Scientist: What is the target, and where is the site?

Colleague: It is the ribosome maturation factor RimM from Chlorobium phaeobacteroides. The site spans strands and loops, mixing hydrophobic patches with charged side chains. All structures and outcomes here are computed, not measured.

Scientist: The target sequence is: MDLFLTGTILKPKGLKGEVKVLPVTDFPELFLSRKSYLAGKSDASVMPLNVLKASLSKGFAWLFFEGVDTLEKAEKLSGMHLFVEEKELARQPTGRAYLHELIGMKVLDGNRYEAGVISDILKMPAHEVYEVQANGRKILIPAVEEFVEEIDMAGRYMVVPRFDEFL

The starting binder, 86 residues long, is: MSKKKKIYTKEERRRLYLIVVKIVQKNREGGAVDDIIELIKEFRAELDDDDKKEVKTMIDVIKILKNKNRPIPENMLFLLLVYVDQ

Predicted complex (target, then binder):
């Protein structure tokens, strides 16, 4: 039986058995529909856990399991790995569906010289991350004010004053 | 007693964000898993105790993935950004 690690329980939340789960997958949305897991400290010794409720928040999964309805029971699950059998894996979505208005926008450095061009926008739980094509490389710039000083939609550029920090 | 969440200065957030970007970039480039783990430990050292515990679990998971010759999900590494946001 080939077991596939898809998540790991981090800690309980609240008093009624909910647990915070680290998704070990590029497709965390699958936690919303999966009805059961095999849980264990390793894949050599697992027990079934049936899902009563599931949600995603800030990129983590939040699960209630059948029979795990108190803080004390949830605490015993901390550090447990969640596995699925390979045959139970759903088709993985491509994850790419939509052109973003910013694709193709110029990225200027602090001297306003062109340093790169936005090639993709990664939608992350905390904020977006710009993927920038620069000098034959793709670099990653978090879309936060700590890095991005200006966005001019009409001019089709943004300014990253310390662009060289990403090189 | 209520727990106080660590508050980062703007410069600390910049530094922490740059470490996460370096982690993801090294993973995309096929860098050694042990080097990725060391960068995550560097990031972890700056976190409060509760977040340190969660990131330690992420490190343990990465070691399991290495032993199974499985790639590290990029989405999982980007979760590190969640610990920096205020």
């Amino acid at each position: 039986m080939d077991l596939f690690l898809t998540g790991t329980i981090l800690k309980p939340k609240g008093l009624k058995g909910e647990v915070k789960v680290l998704p070990v997958t590029d497709f965390p949305e699958l936690f919303l529909s999966r009805k059961s897991y095999l849980a264990g400290k390793s894949d050599a010794s697992v027990m079934p856990l049936n899902v009563l409720k599931a949600s995603l928040s800030k990129g983590f999964a939040w699960l209630f399991f059948e029979g795990v309805d108190t803080l004390e029971k949830a605490e015993k699950l901390s550090g447990m790995h969640l596995f699925v059998e390979e045959k139970e894996l759903a088709r993985q979505p491509t994850g790419r569906a939509y052109l973003h208005e910013l694709i193709g926008m110029k990225v200027l450095d602090g001297n306003r010289y062109e340093a790169g061009v936005i090639s993709d926008i990664l939608k992350m739980p905390a904020h977006e991350v710009y993927e920038v094509q620069a000098n034959g490389r793709k670099i990653l710039i978090p879309a936060v004010e700590e890095f991005v000083e200006e966005i001019d939609m009409a001019g089709r550029y943004m300014v990253v004053p310390r662009f060289d920090e990403f090189l | 007693m209520s727990k106080k969440k660590k508050i980062y200065t703007k410069e600390e957030r910049r530094r922490l964000y740059l470490i996460v970007v370096k982690i993801v970039q090294k993973n995309r480039e096929g860098g050694a898993v042990d080097d990725i783990i060391e960068l995550i430990k560097e990031f972890r050292a700056e976190l409060d105790d509760d977040d340190k515990k969660e990131v330690k679990t992420m490190i343990d998971v990465i070691k399991i993935l290495k032993n199974k010759n499985r790639p590290i999900p990029e989405n999982m590494l980007f979760l590190l950004l969640v610990y920096v946001d205020q």

Each trial edits the best binder so far, the parent. Is L18E+V61F predicted to bind less well?

Colleague: Yes, far less well. In the parent, Leu18 meets target Phe147, Glu165 and Phe166, and Val61 meets target Thr8 and Val24. The variant has no reliable pose. Charge beside aromatic rings or crowding by phenylalanine could be responsible.

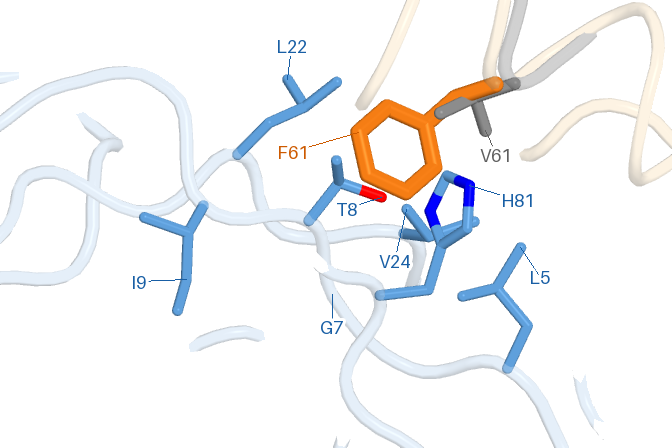
V61F overlaid on the parent's pose near target Thr8, Leu22 and Val24, with the old side chain gray, the new orange and the target blue. The close-ups each come from a single predicted structure, whose polar contacts are dashed; some don't hold up in repeat predictions, and the text doesn't count them.

Scientist: Would ordering N75Y give me a better binder?

Colleague: Yes, by prediction, and it becomes the parent. Asn75, in helix 4, touches target Asp26 and Pro28. Tyrosine keeps the backbone hydrogen bond to Asp26, lies against target Pro23, Pro28, Gly59 and Pro125, and hydrogen-bonds to Gly59's backbone. Aromatic rings stack well on prolines, which probably helps.

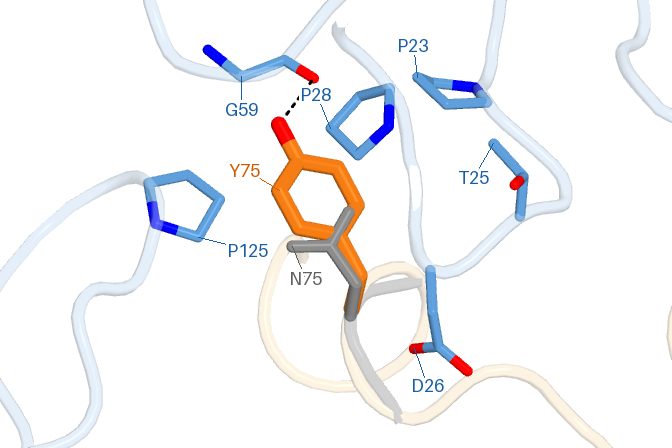
N75Y with target Pro23, Asp26, Pro28, Gly59 and Pro125.

Scientist: Does Y8F+R15K+P71K+Y75D improve binding, or is it a liability?

Colleague: It's a large predicted liability. The first three positions make no lasting target contact, before or after. Asp75 gives up the proline contacts and puts negative charge beside target Asp26, making it the likeliest cause.

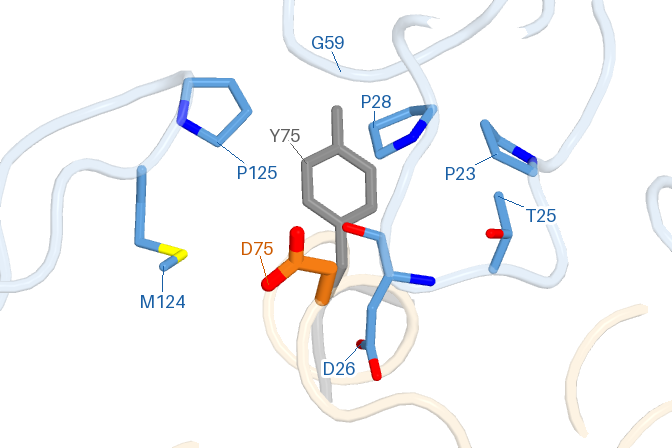
Y75D with target Asp26, Pro28 and Pro125.

Scientist: Does D60E improve the fit at the interface?

Colleague: No, predicted binding is essentially unchanged, so the parent stays. Neither acid at this helix 3 position engages the target.

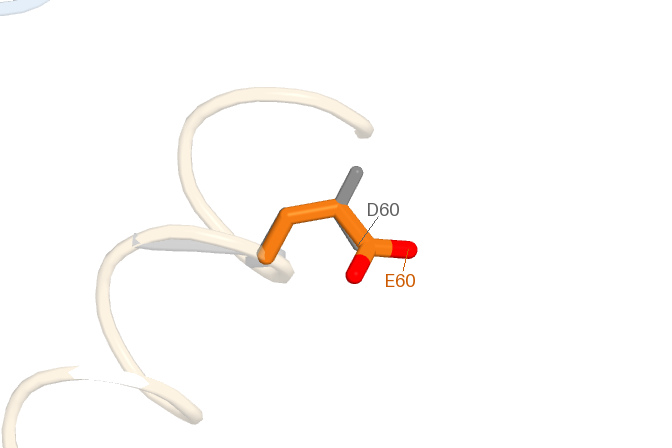
D60E, with no target residue near enough to draw.

Scientist: Does R14N+P73R+Y75L+Y83F bind less well than the parent?

Colleague: Yes, far less well in the prediction, with no dependable pose. The edits remove Arg14's salt bridge to target Glu165 and the Tyr75 ring, and alter the residues touching target Val24, Thr25 and Phe60. Their effects can't be separated.

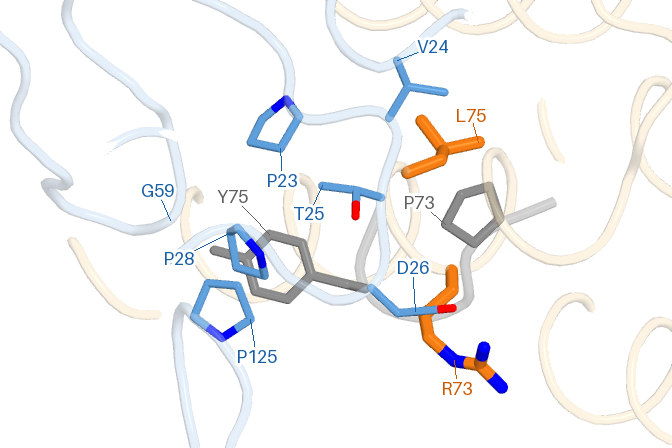
Y75L and P73R overlaid on the parent's pose near target Val24, Thr25 and Pro28.

Scientist: Would E54Y+D85L be a better binder to order?

Colleague: No, it is expected to be worse. Glu54, in helix 3, forms salt bridges with target Lys11 and Lys20. Tyrosine trades them for contact with target Leu22 and Phe60, apparently a poor exchange. Leu85 adds target His127 to an existing Ala126 contact, and may also contribute.

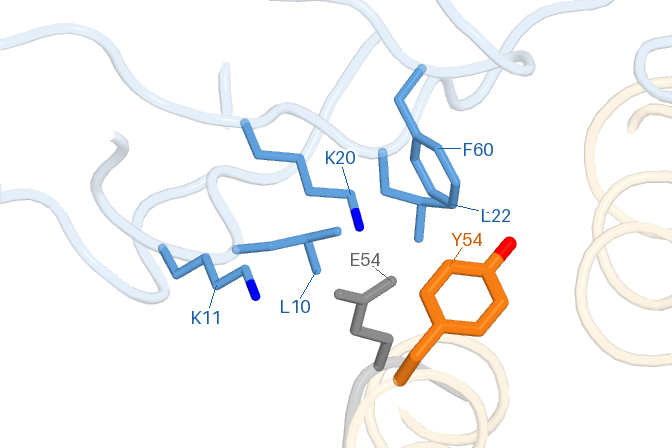
E54Y with target Lys11, Lys20, Leu22 and Phe60.

Scientist: Is R14P+E29Q+T57R+Y75E an improvement or a liability?

Colleague: A large liability, as modelled. Pro14 and Gln29 lose salt bridges to target Glu165 and Arg137, and proline may distort helix 1. Arg57 loses target Thr8, while Glu75 holds only target Asp26, leaving the prolines.

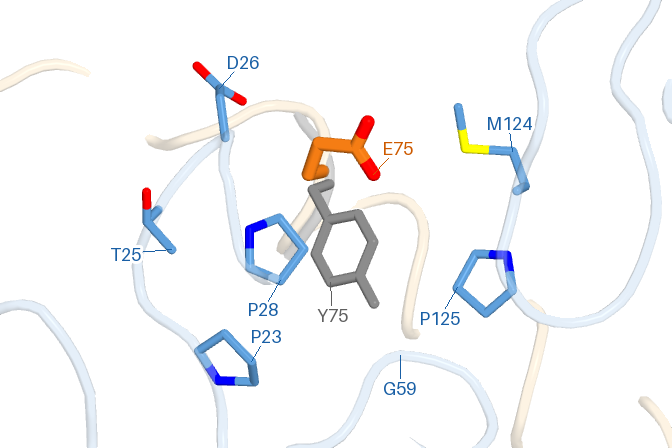
Y75E with target Asp26, Pro28 and Pro125.

Scientist: Does P73E+M76G+F78Q+L81P improve complementarity?

Colleague: No, predicted binding worsens sharply. Gly76 abandons target Leu22 and Val24, and Gln78 keeps target Met124 but loses Leu122 and Val129. Glu73 comes against the target's acidic Asp26. Pro81 touches target Ala126 and His127, but proline and glycine may both destabilize helix 4.

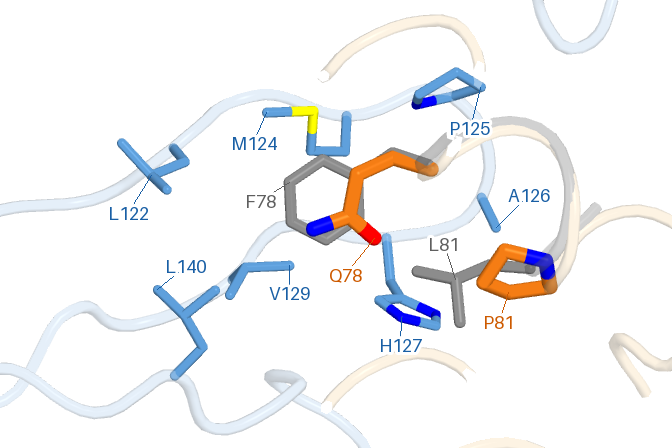
F78Q and L81P with target Leu122, Met124, His127 and Val129.

Scientist: Is R13G+L81S expected to bind less well?

Colleague: No, about as well, and the parent stays. Gly13 loses the salt bridge to target Glu146, which therefore seems dispensable. Leu81 only grazes target Ala126 and Val129, so it probably has little to lose, and serine touches target His127.

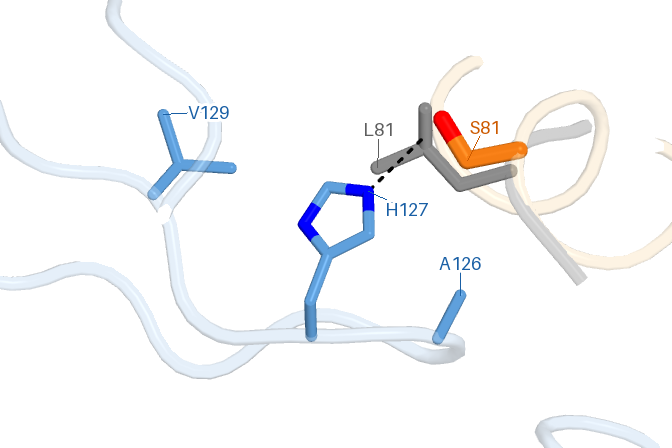
L81S with target Ala126, His127 and Val129.

Scientist: Would ordering E11Q+E54K+E74L+V82E get me a better binder?

Colleague: No, a far worse one by prediction. Gln11 loses a salt bridge to target Arg162. Lys54 loses both of its bridges and faces like charge at target Lys20. Glu82 leaves target Phe60, Pro125 and Ala126 for Lys58, while Leu74 retains the backbone bond to target Asp26. Both substitutions tried at 54 suggest an acid belongs there, though neither comes alone.

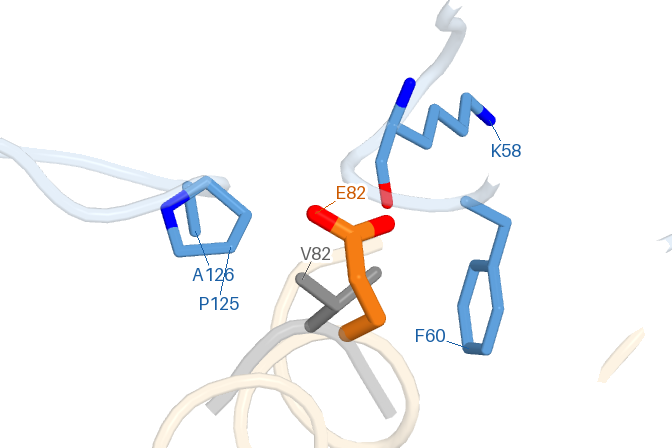
V82E with target Lys58, Phe60, Pro125 and Ala126.

Scientist: Does D60E+K63R+R70Q+L81F help binding or hurt it?

Colleague: It improves predicted binding, and all four edits carry forward. Phe81 rests against target His127 and Pro142, a fuller contact than leucine makes. In the loop, Gln70 keeps target Phe4 and hydrogen-bonds to target Leu5's backbone, which the parent's arginine doesn't. Positions 60 and 63 stay clear of the target, and D60E alone is neutral. Phe81 and Gln70 are plausible contributors, but neither is isolated.

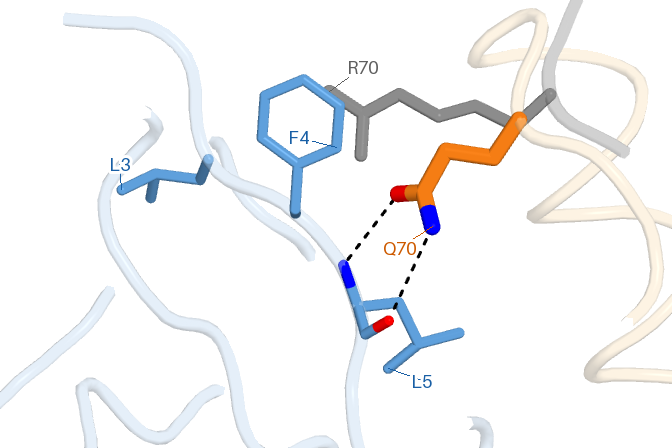
R70Q with target Leu3, Phe4 and Leu5.

Scientist: Does R13K improve the fit?

Colleague: No, computed binding is about the same, so it isn't kept. Lysine preserves the positive charge and the salt bridge to target Glu146.

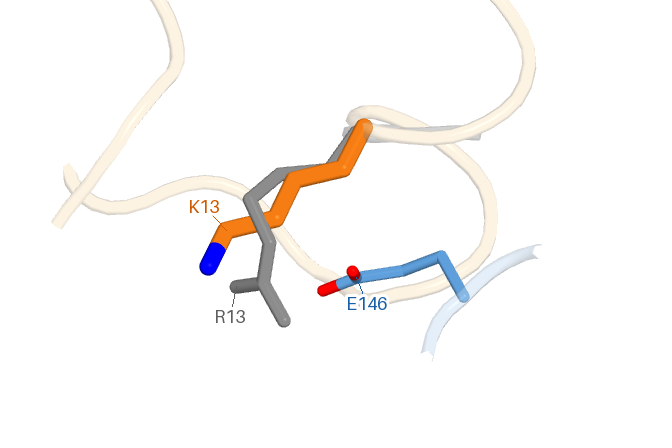
R13K with target Glu146.

Scientist: Does R14Y+L65W+P73N+Y75W bind less well than the parent?

Colleague: Yes, it is predicted to bind far less well. Tyr14 loses the salt bridge to target Glu165, and Trp65 loses target Val24. Trp75 keeps the bond to target Gly59 but loses Pro23, Met124 and the Asp26 backbone bond. New hydrogen bonds, from Tyr14 to target Arg162 and Asn73 to target Thr25 and Asp26, apparently don't compensate.

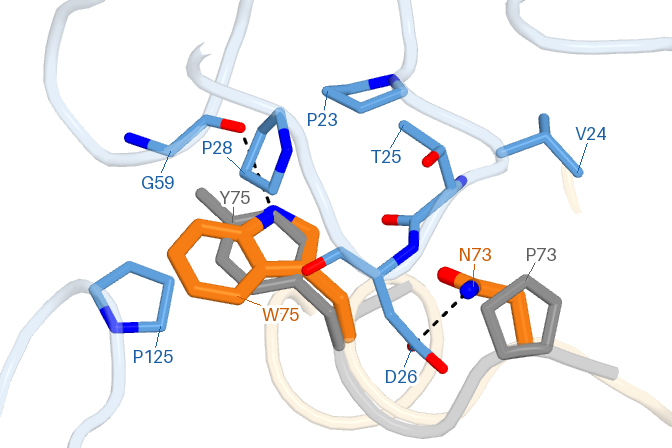
Y75W and P73N with target Thr25, Asp26, Pro28 and Gly59.

Scientist: Would R14M+L18I+Y75F+L79Q give me a better binder?

Colleague: No, the prediction is a worse one. Met14 cannot form the salt bridge to target Glu165, while Ile18 keeps leucine's partners. Phe75 retains the proline contacts but has no hydroxyl to bond with target Gly59. Gln79 bonds to that backbone instead, yet loses target Pro23, Phe60 and Pro125. Any of these losses could matter.

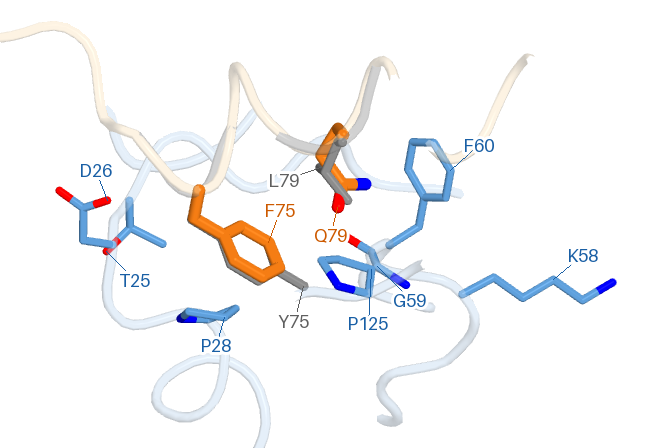
Y75F and L79Q with target Pro28, Gly59, Phe60 and Pro125.

Scientist: Is E38D an improvement or a liability?

Colleague: Neither; it's predicted to be neutral and isn't kept. This helix 2 position makes no persistent target contact with either acid.

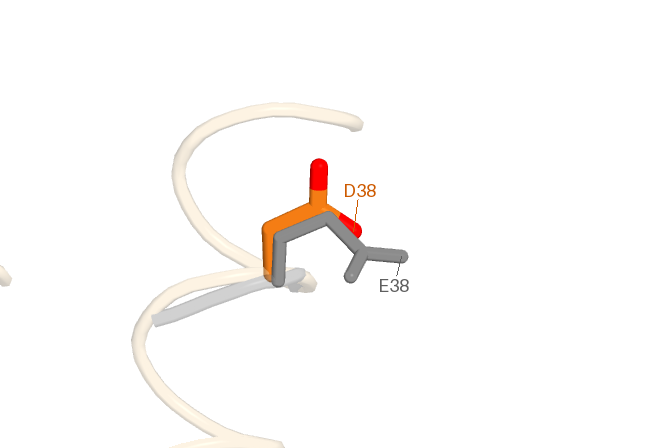
E38D, with no target residue near enough to draw.

Scientist: Does R13K+I19K improve complementarity?

Colleague: Yes, predicted binding improves, and both edits are kept. Lys13 now only brushes target Glu146, and position 19 stays off the target before and after. Since R13K alone is neutral, I19K or the pairing seems responsible. Elsewhere in helix 1, Tyr17 gains a hydrogen bond to target His127 and Lys22 gains one to target Glu165's backbone, though a few other contacts go. The effect may be indirect; the edited residues' own contacts don't explain it.

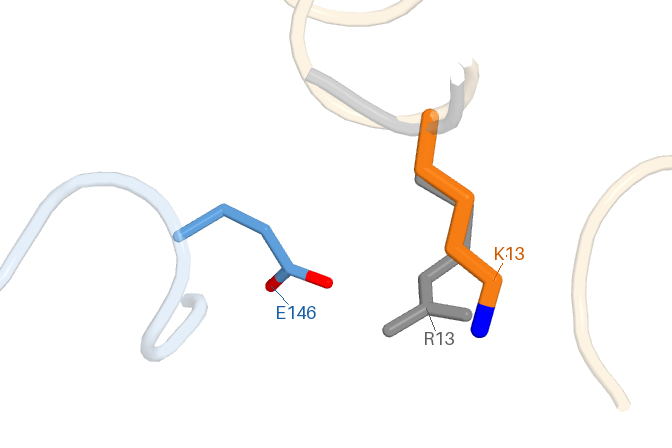
R13K with target Glu146.

Scientist: Which design is best overall?

Colleague: That one, carrying R13K+I19K+D60E+K63R+R70Q+N75Y+L81F. It has a confidently modelled interface and is predicted to bind far better than the start.

Its sequence is: MSKKKKIYTKEEKRRLYLKVVKIVQKNREGGAVDDIIELIKEFRAELDDDDKKEVKTMIEVIRILKNKNQPIPEYMLFLLFVYVDQ

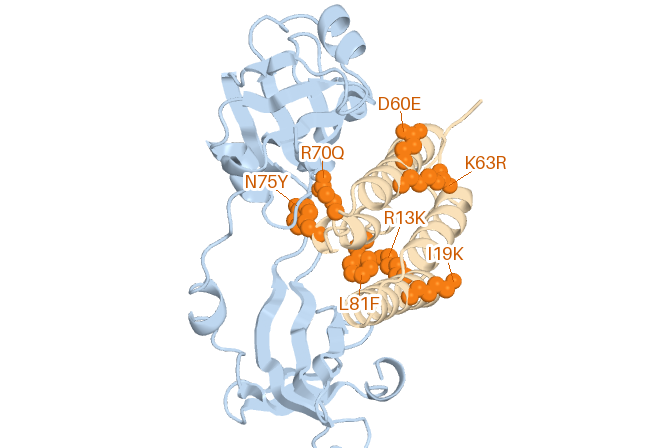
The final complex, with the target pale blue, the binder pale orange and side chains that differ from the start as orange spheres.

Scientist: So what does this target want from a binder?

Colleague: Most clearly, the predictions favor tyrosine at binder position 75, with its ring among the target's prolines and a hydrogen bond to target Gly59.

Evidence from combined edits also favors hydrophobic side chains at binder positions 76, 78, 79 and 82, against target Leu22, Met124, Phe60 and Pro125, and the modestly sized Leu18, Val61 and Leu65. The best design pairs Phe81 with target His127 and Pro142, and Gln70 with target Leu5's backbone. The favored charges are Arg14 opposite target Glu165, Glu29 opposite target Arg137, and Glu54 opposite target Lys11 and Lys20. Binder positions 13, 38 and 60 tolerate the changes tried.

The predictions argue against acids beside target Asp26, positive charge facing target Lys20, proline or glycine in place of helical residues that anchor the interface, and extra bulk where a smaller side chain already fits.